Q: The target is UPF0102 protein H9943_09415 from Oscillospiraceae: MDARTLGAYGESLAAAYYRKQGFEIITANYRTRMGEVDLIVSNGKLLIFVEVKARSRGALAPGRCAVTKSKQRRVIAAAKAYLASHPEWDCAMRFDVYEVTQRGMDYEEICIENAFMV

The starting nanobody, numbered sequentially along its chain, is: QVQLQESGGGLVQAGGSLRLSCAASGTNFSIYLWGWYRQAPGKQREWVAGINALDITRYADFVKGRFTISRDNAKNTVFLQMNSLKPEDTAVYYCNRRARKRSGADDPWGKGTQVTVSS

Co-folded model of the target and the binder:
């Protein structure tokens, strides 16, 4: 599976995971000049900004260690832009990383809750 | 489960400043919306300021730029810097994690910290 297709599939796996946890997908692939967020999900009490990391076995960096501070800043900037446009959100909020690792025909999925903070 | 400890109050002259602290334990501090509230004798407790997980802040109208809420996730602590204090700011000040829209949490209030502003 090429990287673009793996990325899109990883996002669909993440969305399915959060739906099973009782979350709705508020938006996907939210982009601004300052940054981007792969998924924004909520269950009414908690709003989660999700970065999806999809890679194949043998990638040079582990998924959990691959979200750089620069990327974290871009996700945070996009989250702030989203909230400026949607002031109705007045609840708990966090940043998750959803890691998808392709191992041949199989996939490992790991949700890293509260992976980084402002 | 949540434990709250307010501190930093005291007696101060009008025009003076105080910095309140609230240490929280027994909770995942960083994800919640935290607020400062105050209660003067004979009055209902009222919201003063709030800060969310992204450090976005809101203030009650009576604050008029005199107070600044902040947080330190490493210390599990929320702060209220109070400047240009007036006698009407005299109250017991409390912190709590209450989301205005979605608050249903029955977290206990702490003991608070007394702020007394003399004229």

A: All structures and outcomes here are computed predictions, not laboratory measurements.

Q: What does S30->N do in round 1?

A: S30, in the binder's CDR1, hydrogen-bonds to target N114 and rests against target M117. The mutation is predicted to be beneficial, and this design becomes the incumbent, on which further mutations are made. N30 keeps both interactions. Its longer amide side chain may reach the same partners more comfortably, though the contacts alone do not explain the gain.

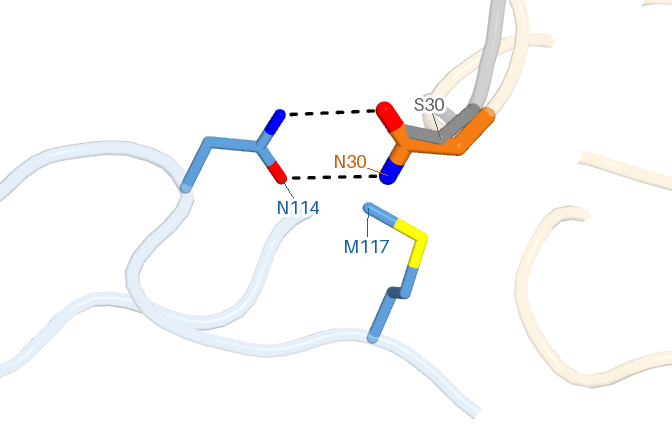
S30->N beside target N114 and M117, with the old side chain gray, the new one orange and target residues blue. The close-ups each come from a single predicted structure, whose polar contacts are dashed; the text counts only contacts that most of the models share.

Q: Round 2 is L33->I/R100->N/K101->L. How does it fare?

A: In CDR1, L33 lies against target D90. In CDR3, R100 only grazes that aspartate, and K101 has no lasting contact. The modelled interface improves, and all three mutations are carried forward. I33 touches target C91 as well as D90, N100 brushes target G44, K45 and D90, and L101 stays clear. The branched isoleucine may fit this target loop better, but no single mutation can be credited.

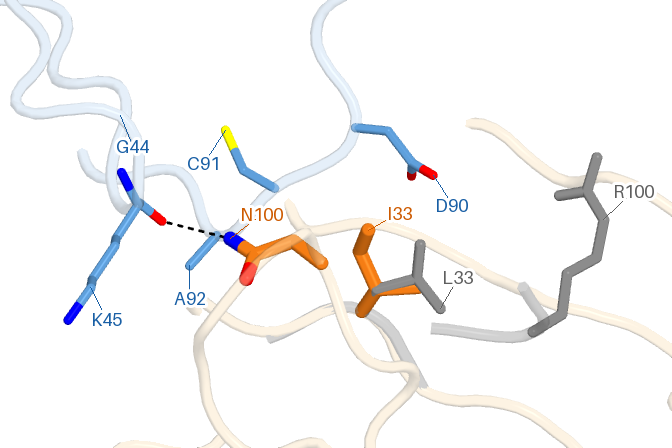
R100->N and L33->I near target G44, K45, D90 and C91, with the old binder laid onto the new pose.

Q: What about I31->D/N100->Q/S103->Y in round 3?

A: Binder I31 forms a backbone-to-backbone hydrogen bond with target M93 and packs against M93 and R94, both in a strand. N100 touches the target lightly, and S103 has no stable partner. The combination is computed to be strongly unfavorable and is dropped. No reliable binding arrangement emerges. Putting a charge where a hydrophobic side chain covers the strand is a plausible cause, though the other mutations may contribute.

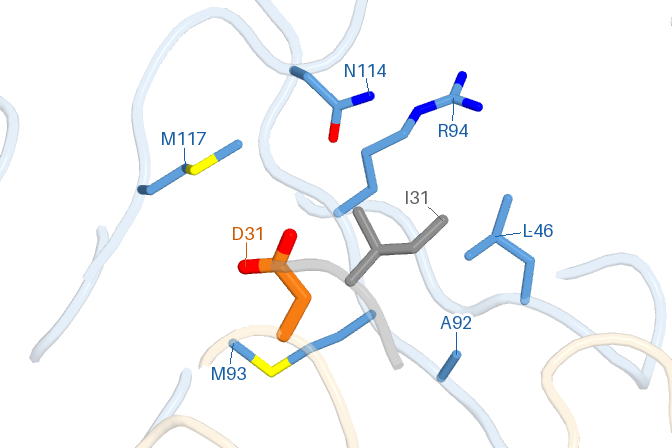
I31->D with target L46, A92, M93 and R94.

Q: And G104->E alone, in round 4?

A: G104 sits in CDR3 without a consistent target contact. The mutation is predicted to be neutral, so the incumbent stays. E104 finds no partner either, which probably explains why the added charge matters little.

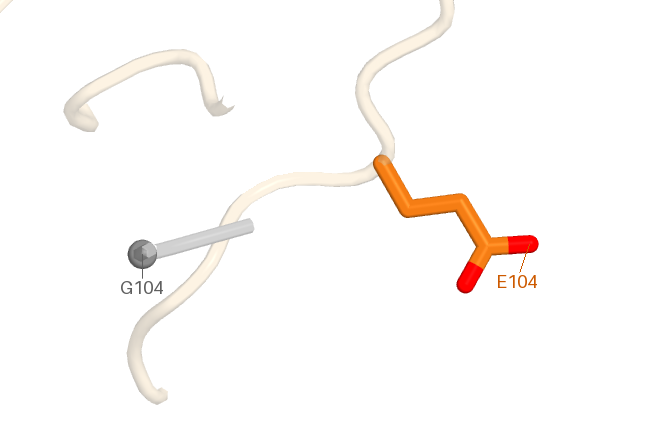
G104->E, with the old binder laid onto the new pose and no target residue close enough to draw.

Q: Round 5 brings I31->V/A53->L/D55->H. What happens?

A: I31 lies along the target strand, while in CDR2, A53 touches target M93 and D55 touches target V118. This design comes out far behind in the prediction. V31 keeps the backbone bond, L53 spreads over target M93, R94, F95 and V118, and both H55 and framework N73 hydrogen-bond to the backbone of target V118. However, binder V31 and L54 no longer pack against M93, and N30 loses target M117. The larger leucine may be displacing its neighbors, so that new contacts come at the expense of established ones.

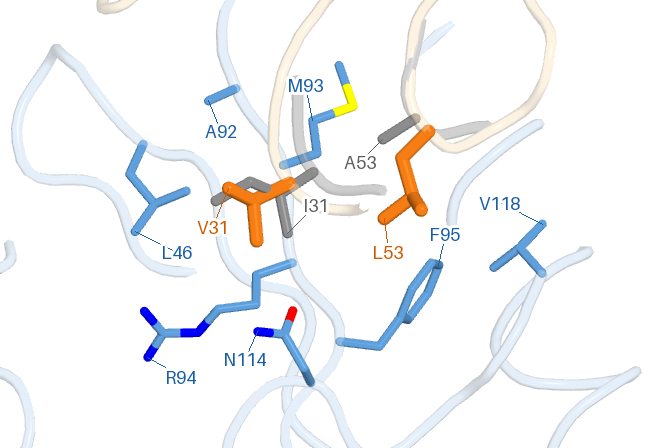
I31->V and A53->L with target M93, R94, F95 and V118.

Q: How does I33->P/L54->R do in round 6?

A: I33 contacts target D90 and C91. L54, in CDR2, nestles among the target's helical A79, K80 and L83, strand residues M93 and F95, and V118. The modelled interface deteriorates sharply. The binder adopts a different pose, with P33 against target E88 and W89, and R54 hydrogen-bonded to the backbone of target D90. A charged arginine probably suits the leucine's largely hydrophobic pocket poorly, although this round cannot separate it from the proline.

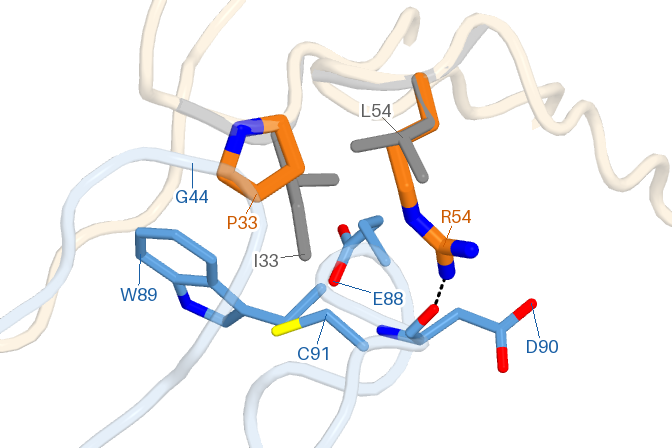
L54->R and I33->P with target E88, W89, D90 and C91, the old binder overlaid on the new pose.

Q: What comes of N30->K/L54->I/R102->K in round 7?

A: N30 engages target N114 and M117, L54 fills the pocket, and R102 in CDR3 has no persistent contact. The set is predicted to be highly deleterious, and the binder cannot be placed with confidence. Isoleucine branches closer to the backbone than leucine and may fit the pocket badly, or lysine may disturb the bond to N114.

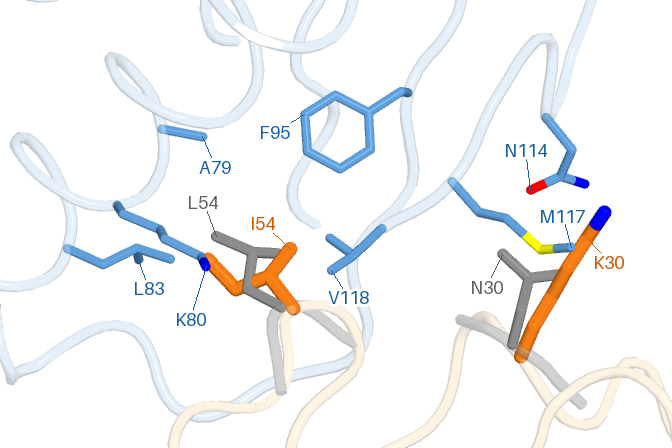
L54->I and N30->K with target A79, K80, L83, F95, N114 and M117.

Q: Round 8 changes only I31->M. What is the result?

A: I31 supplies the backbone bond to target M93 and packing against M93 and R94. Methionine is computed to be unfavorable. It keeps that bond and the R94 contact and reaches target L46 and N114, but stops packing against M93. A compact, beta-branched residue may suit this strand pairing better than a long, flexible one.

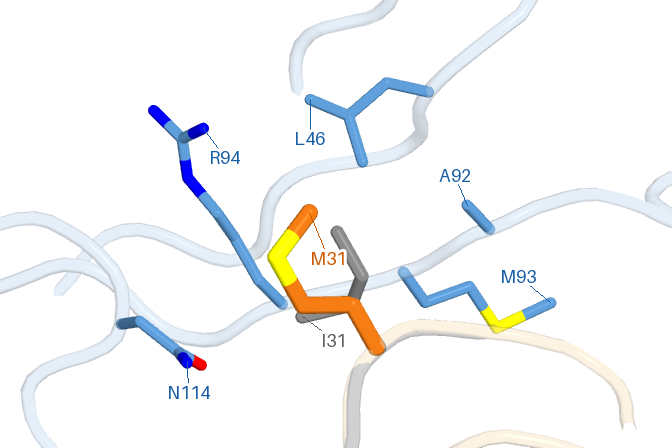
I31->M among target L46, M93, R94 and N114.

Q: And N100->I in round 9?

A: N100 only skims target G44, K45 and D90. The mutant falls far behind the incumbent in the prediction. I100 holds no steady contact, and losing such light touches hardly explains so large an effect. A hydrophobic side chain may be ill suited to these polar surroundings, or may alter the shape of CDR3.

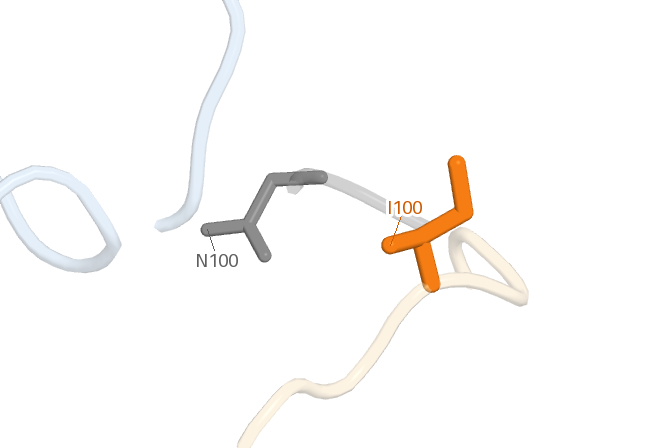
N100->I, with the old binder overlaid on the new pose and no target residue near enough to show.

Q: What does N28->S/N30->H do in round 10?

A: Both CDR1 asparagines hydrogen-bond to target N114, and N30 also touches target M117. The modelled interface deteriorates greatly. S28 loses contact, while H30 keeps its hydrogen bond and packs against both target residues. Serine may be too short, or the histidine ring too bulky, and the two effects cannot be separated.

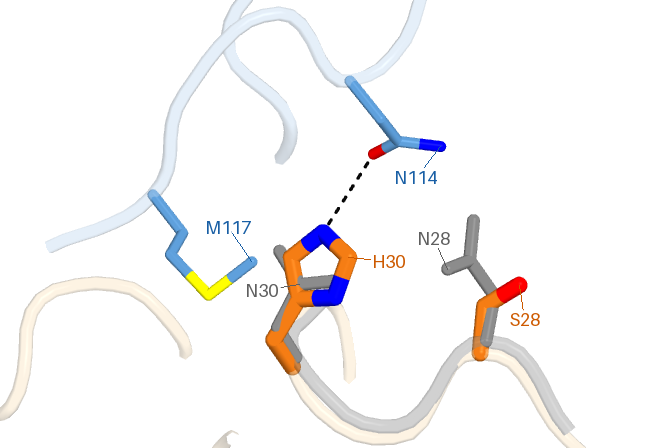
N30->H and N28->S beside target N114 and M117.

Q: Round 11 is N30->S/N100->L. How does that go?

A: N30 meets target N114 and M117, and N100 lies at the fringe of target G44, K45 and D90. The pair is predicted to be strongly deleterious. S30 retains the same partners, and L100 leans on target K45. Serine undoes the favorable mutation of round 1, and leucine is another hydrophobic residue at position 100, so both plausibly contribute.

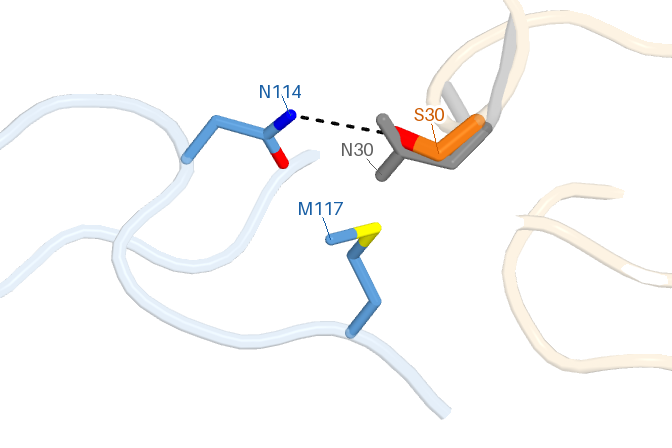
N30->S beside target N114 and M117.

Q: What about N100->D/S103->P in round 12?

A: N100 has those same glancing contacts, and S103 has none that last. The prediction puts this design about level with the incumbent, which is retained. D100 packs against target K45, and P103 stays off the target. Aspartate resembles asparagine in size and polarity and suits a neighboring lysine, which may be why it is tolerated here.

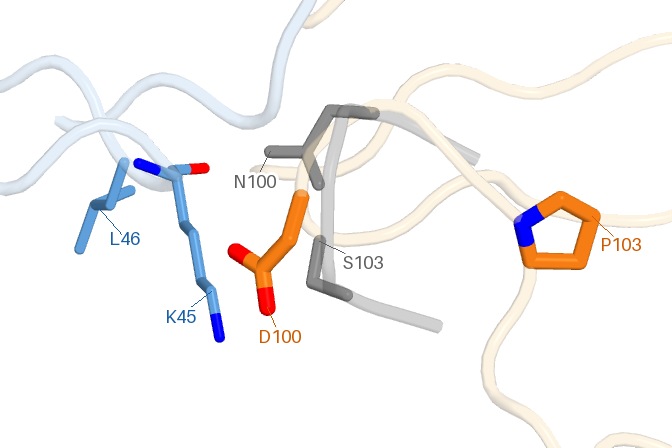
N100->D and S103->P with target K45 and L46, the old binder laid onto the new pose.

Q: How does round 13, L54->W/N100->Q/R102->L, turn out?

A: L54 occupies the pocket between the target's helix and strand, N100 is at the rim of the interface, and R102 has no regular partner. The result is computed to be very unfavorable, with no trustworthy pose. Tryptophan may be too large for the pocket, though position 100 is also sensitive.

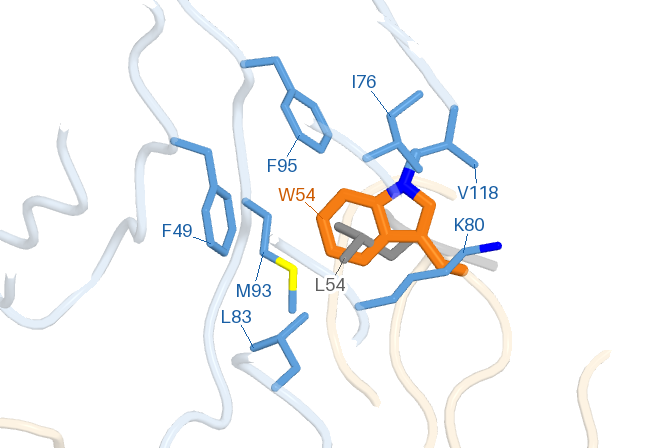
L54->W with target F49, I76, K80, L83, M93 and F95.

Q: Round 14 pairs I33->P/R98->K. What follows?

A: I33 rests on target D90 and C91, while R98 in CDR3 makes no stable contact. The pair is predicted to be neutral and is not kept. P33 holds on to C91, K98 stays unengaged, and binder N28 loses its bond to target N114, which thus seems dispensable here. Since proline is tolerated, L54->R becomes the likelier cause of the decline in round 6.

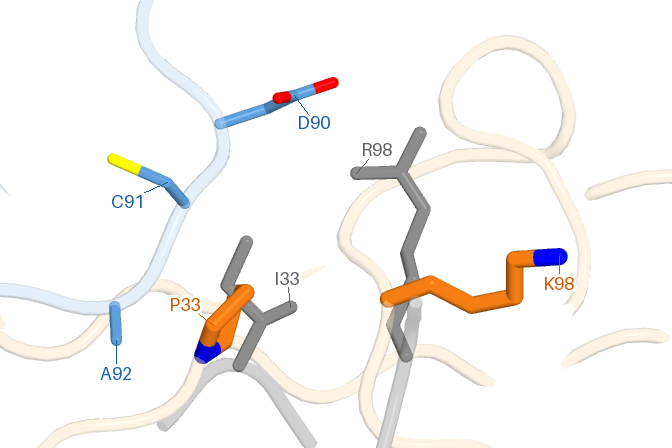
I33->P and R98->K with target D90, C91 and A92.

Q: And I31->M/R98->H/N100->D in round 15?

A: I31 pairs with the target strand at M93, R98 has no lasting partner, and N100 makes only faint contact. In the prediction, this variant comes out far behind, and no dependable pose is found. I31->M is unfavorable even alone, but the larger loss suggests a further cost from H98 or from the combination.

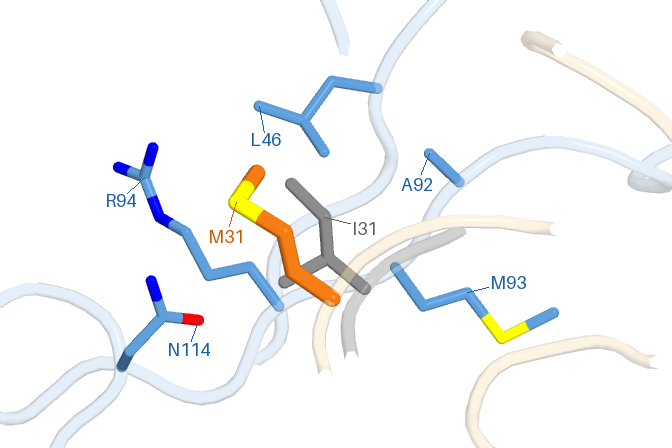
I31->M with target L46, A92, M93, R94 and N114.

Q: What does N30->Q/I33->F give in round 16?

A: N30 contacts target N114 and M117, and I33 contacts target D90 and C91. The modelled interface deteriorates severely. Q30 keeps its partners, but F33 touches only D90. Binder N28 also loses its bond to N114, and framework N73 comes away from M117. Two larger side chains may shift how CDR1 sits.

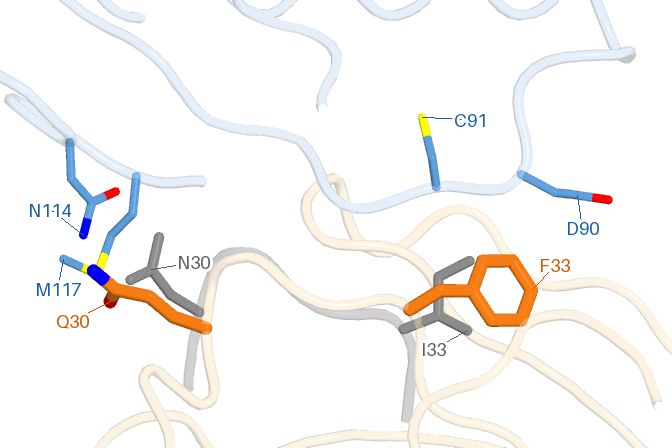
I33->F and N30->Q with target D90, C91, N114 and M117.

Q: Round 17 is S103->G/G104->E. How does it fare?

A: Neither CDR3 residue has a steady hold on the target. The pair is computed to be favorable and gives the new incumbent. G103 and E104 also stay clear, but N52 in CDR2 now hydrogen-bonds to target D90 and packs against D90 and M93. Meanwhile, binder L54 loses target V118, and binder I56 loses target L83. Because G104->E alone is neutral, G103 seems to matter, by itself or together with E104. Its flexibility may let the loop, and with it the binder, settle differently.

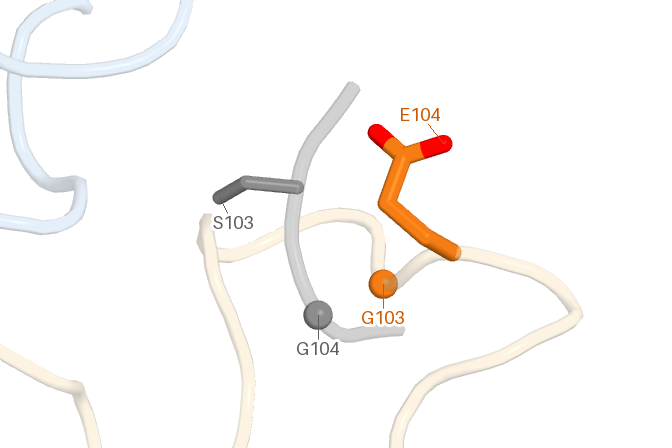
S103->G and G104->E, with the old binder laid onto the new pose and no target residue within drawing range.

Q: What about N28->D/N52->S/L54->F in round 18?

A: N28 bonds to target N114, N52 engages target D90 and M93, and L54 sits among target A79, K80, L83, M93 and F95. The trio is predicted to be severely deleterious and is discarded. The binder's placement is too uncertain to read contacts from. Phenylalanine may crowd the pocket and serine may fall short of D90, but neither is tested alone.

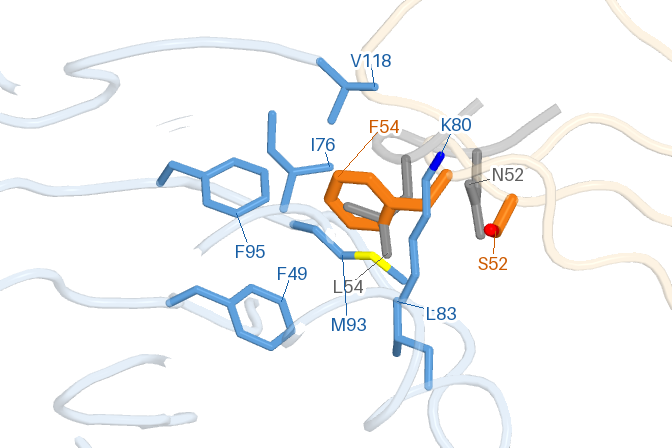
L54->F and N52->S with target K80, L83, M93, F95 and V118.

Q: Which design is best overall?

A: The incumbent from round 17, carrying S30->N/L33->I/R100->N/K101->L/S103->G/G104->E, comes out far ahead of the start in the prediction, with a confidently modelled interface. Its sequence is: QVQLQESGGGLVQAGGSLRLSCAASGTNFNIYIWGWYRQAPGKQREWVAGINALDITRYADFVKGRFTISRDNAKNTVFLQMNSLKPEDTAVYYCNRRANLRGEADDPWGKGTQVTVSS

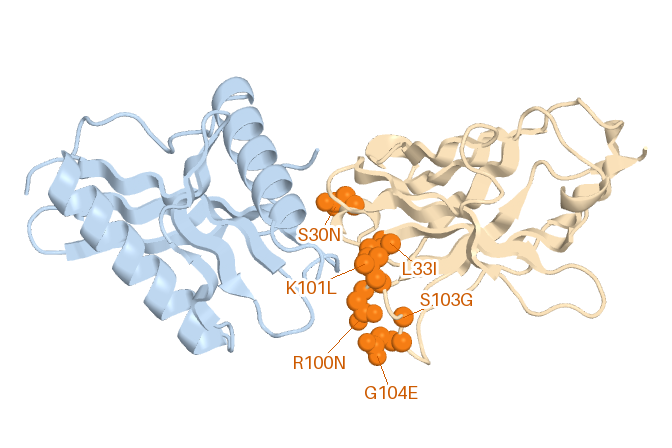
The whole final complex, with the target pale blue, the binder pale orange and side chains that differ from the start as orange spheres.

Q: What does this target want from a binder?

A: The predictions favor a closely fitted hydrophobic center. Binder I31 pairs with the backbone of target M93 and packs against that strand, a small A53 sits alongside, and L54 fills the pocket of target A79, K80, L83, M93 and F95. Every design replacing I31 or L54 falls behind, although only I31->M is tested alone.

Around that center, they favor compact polar residues. Binder N28 and N30 bond to target N114, with asparagine preferred over serine at 30, and binder N52 bonds to target D90. In the final model, D90 also forms a salt bridge with binder R58 and touches binder I33 and L101. Binder I33 and N100 pack against target C91, while target A92 meets binder Y32 and shares a backbone hydrogen bond with binder A99. Away from the contacts, glycine at 103 together with glutamate at 104 is favored.

The predictions argue against hydrophobic residues at binder position 100, where asparagine or perhaps aspartate fits, and against methionine at 31. Less certainly, since those mutations come in groups, they disfavor charge at 31 or 54, aromatic or beta-branched residues at 54, and extra bulk at 30, 33 or 53.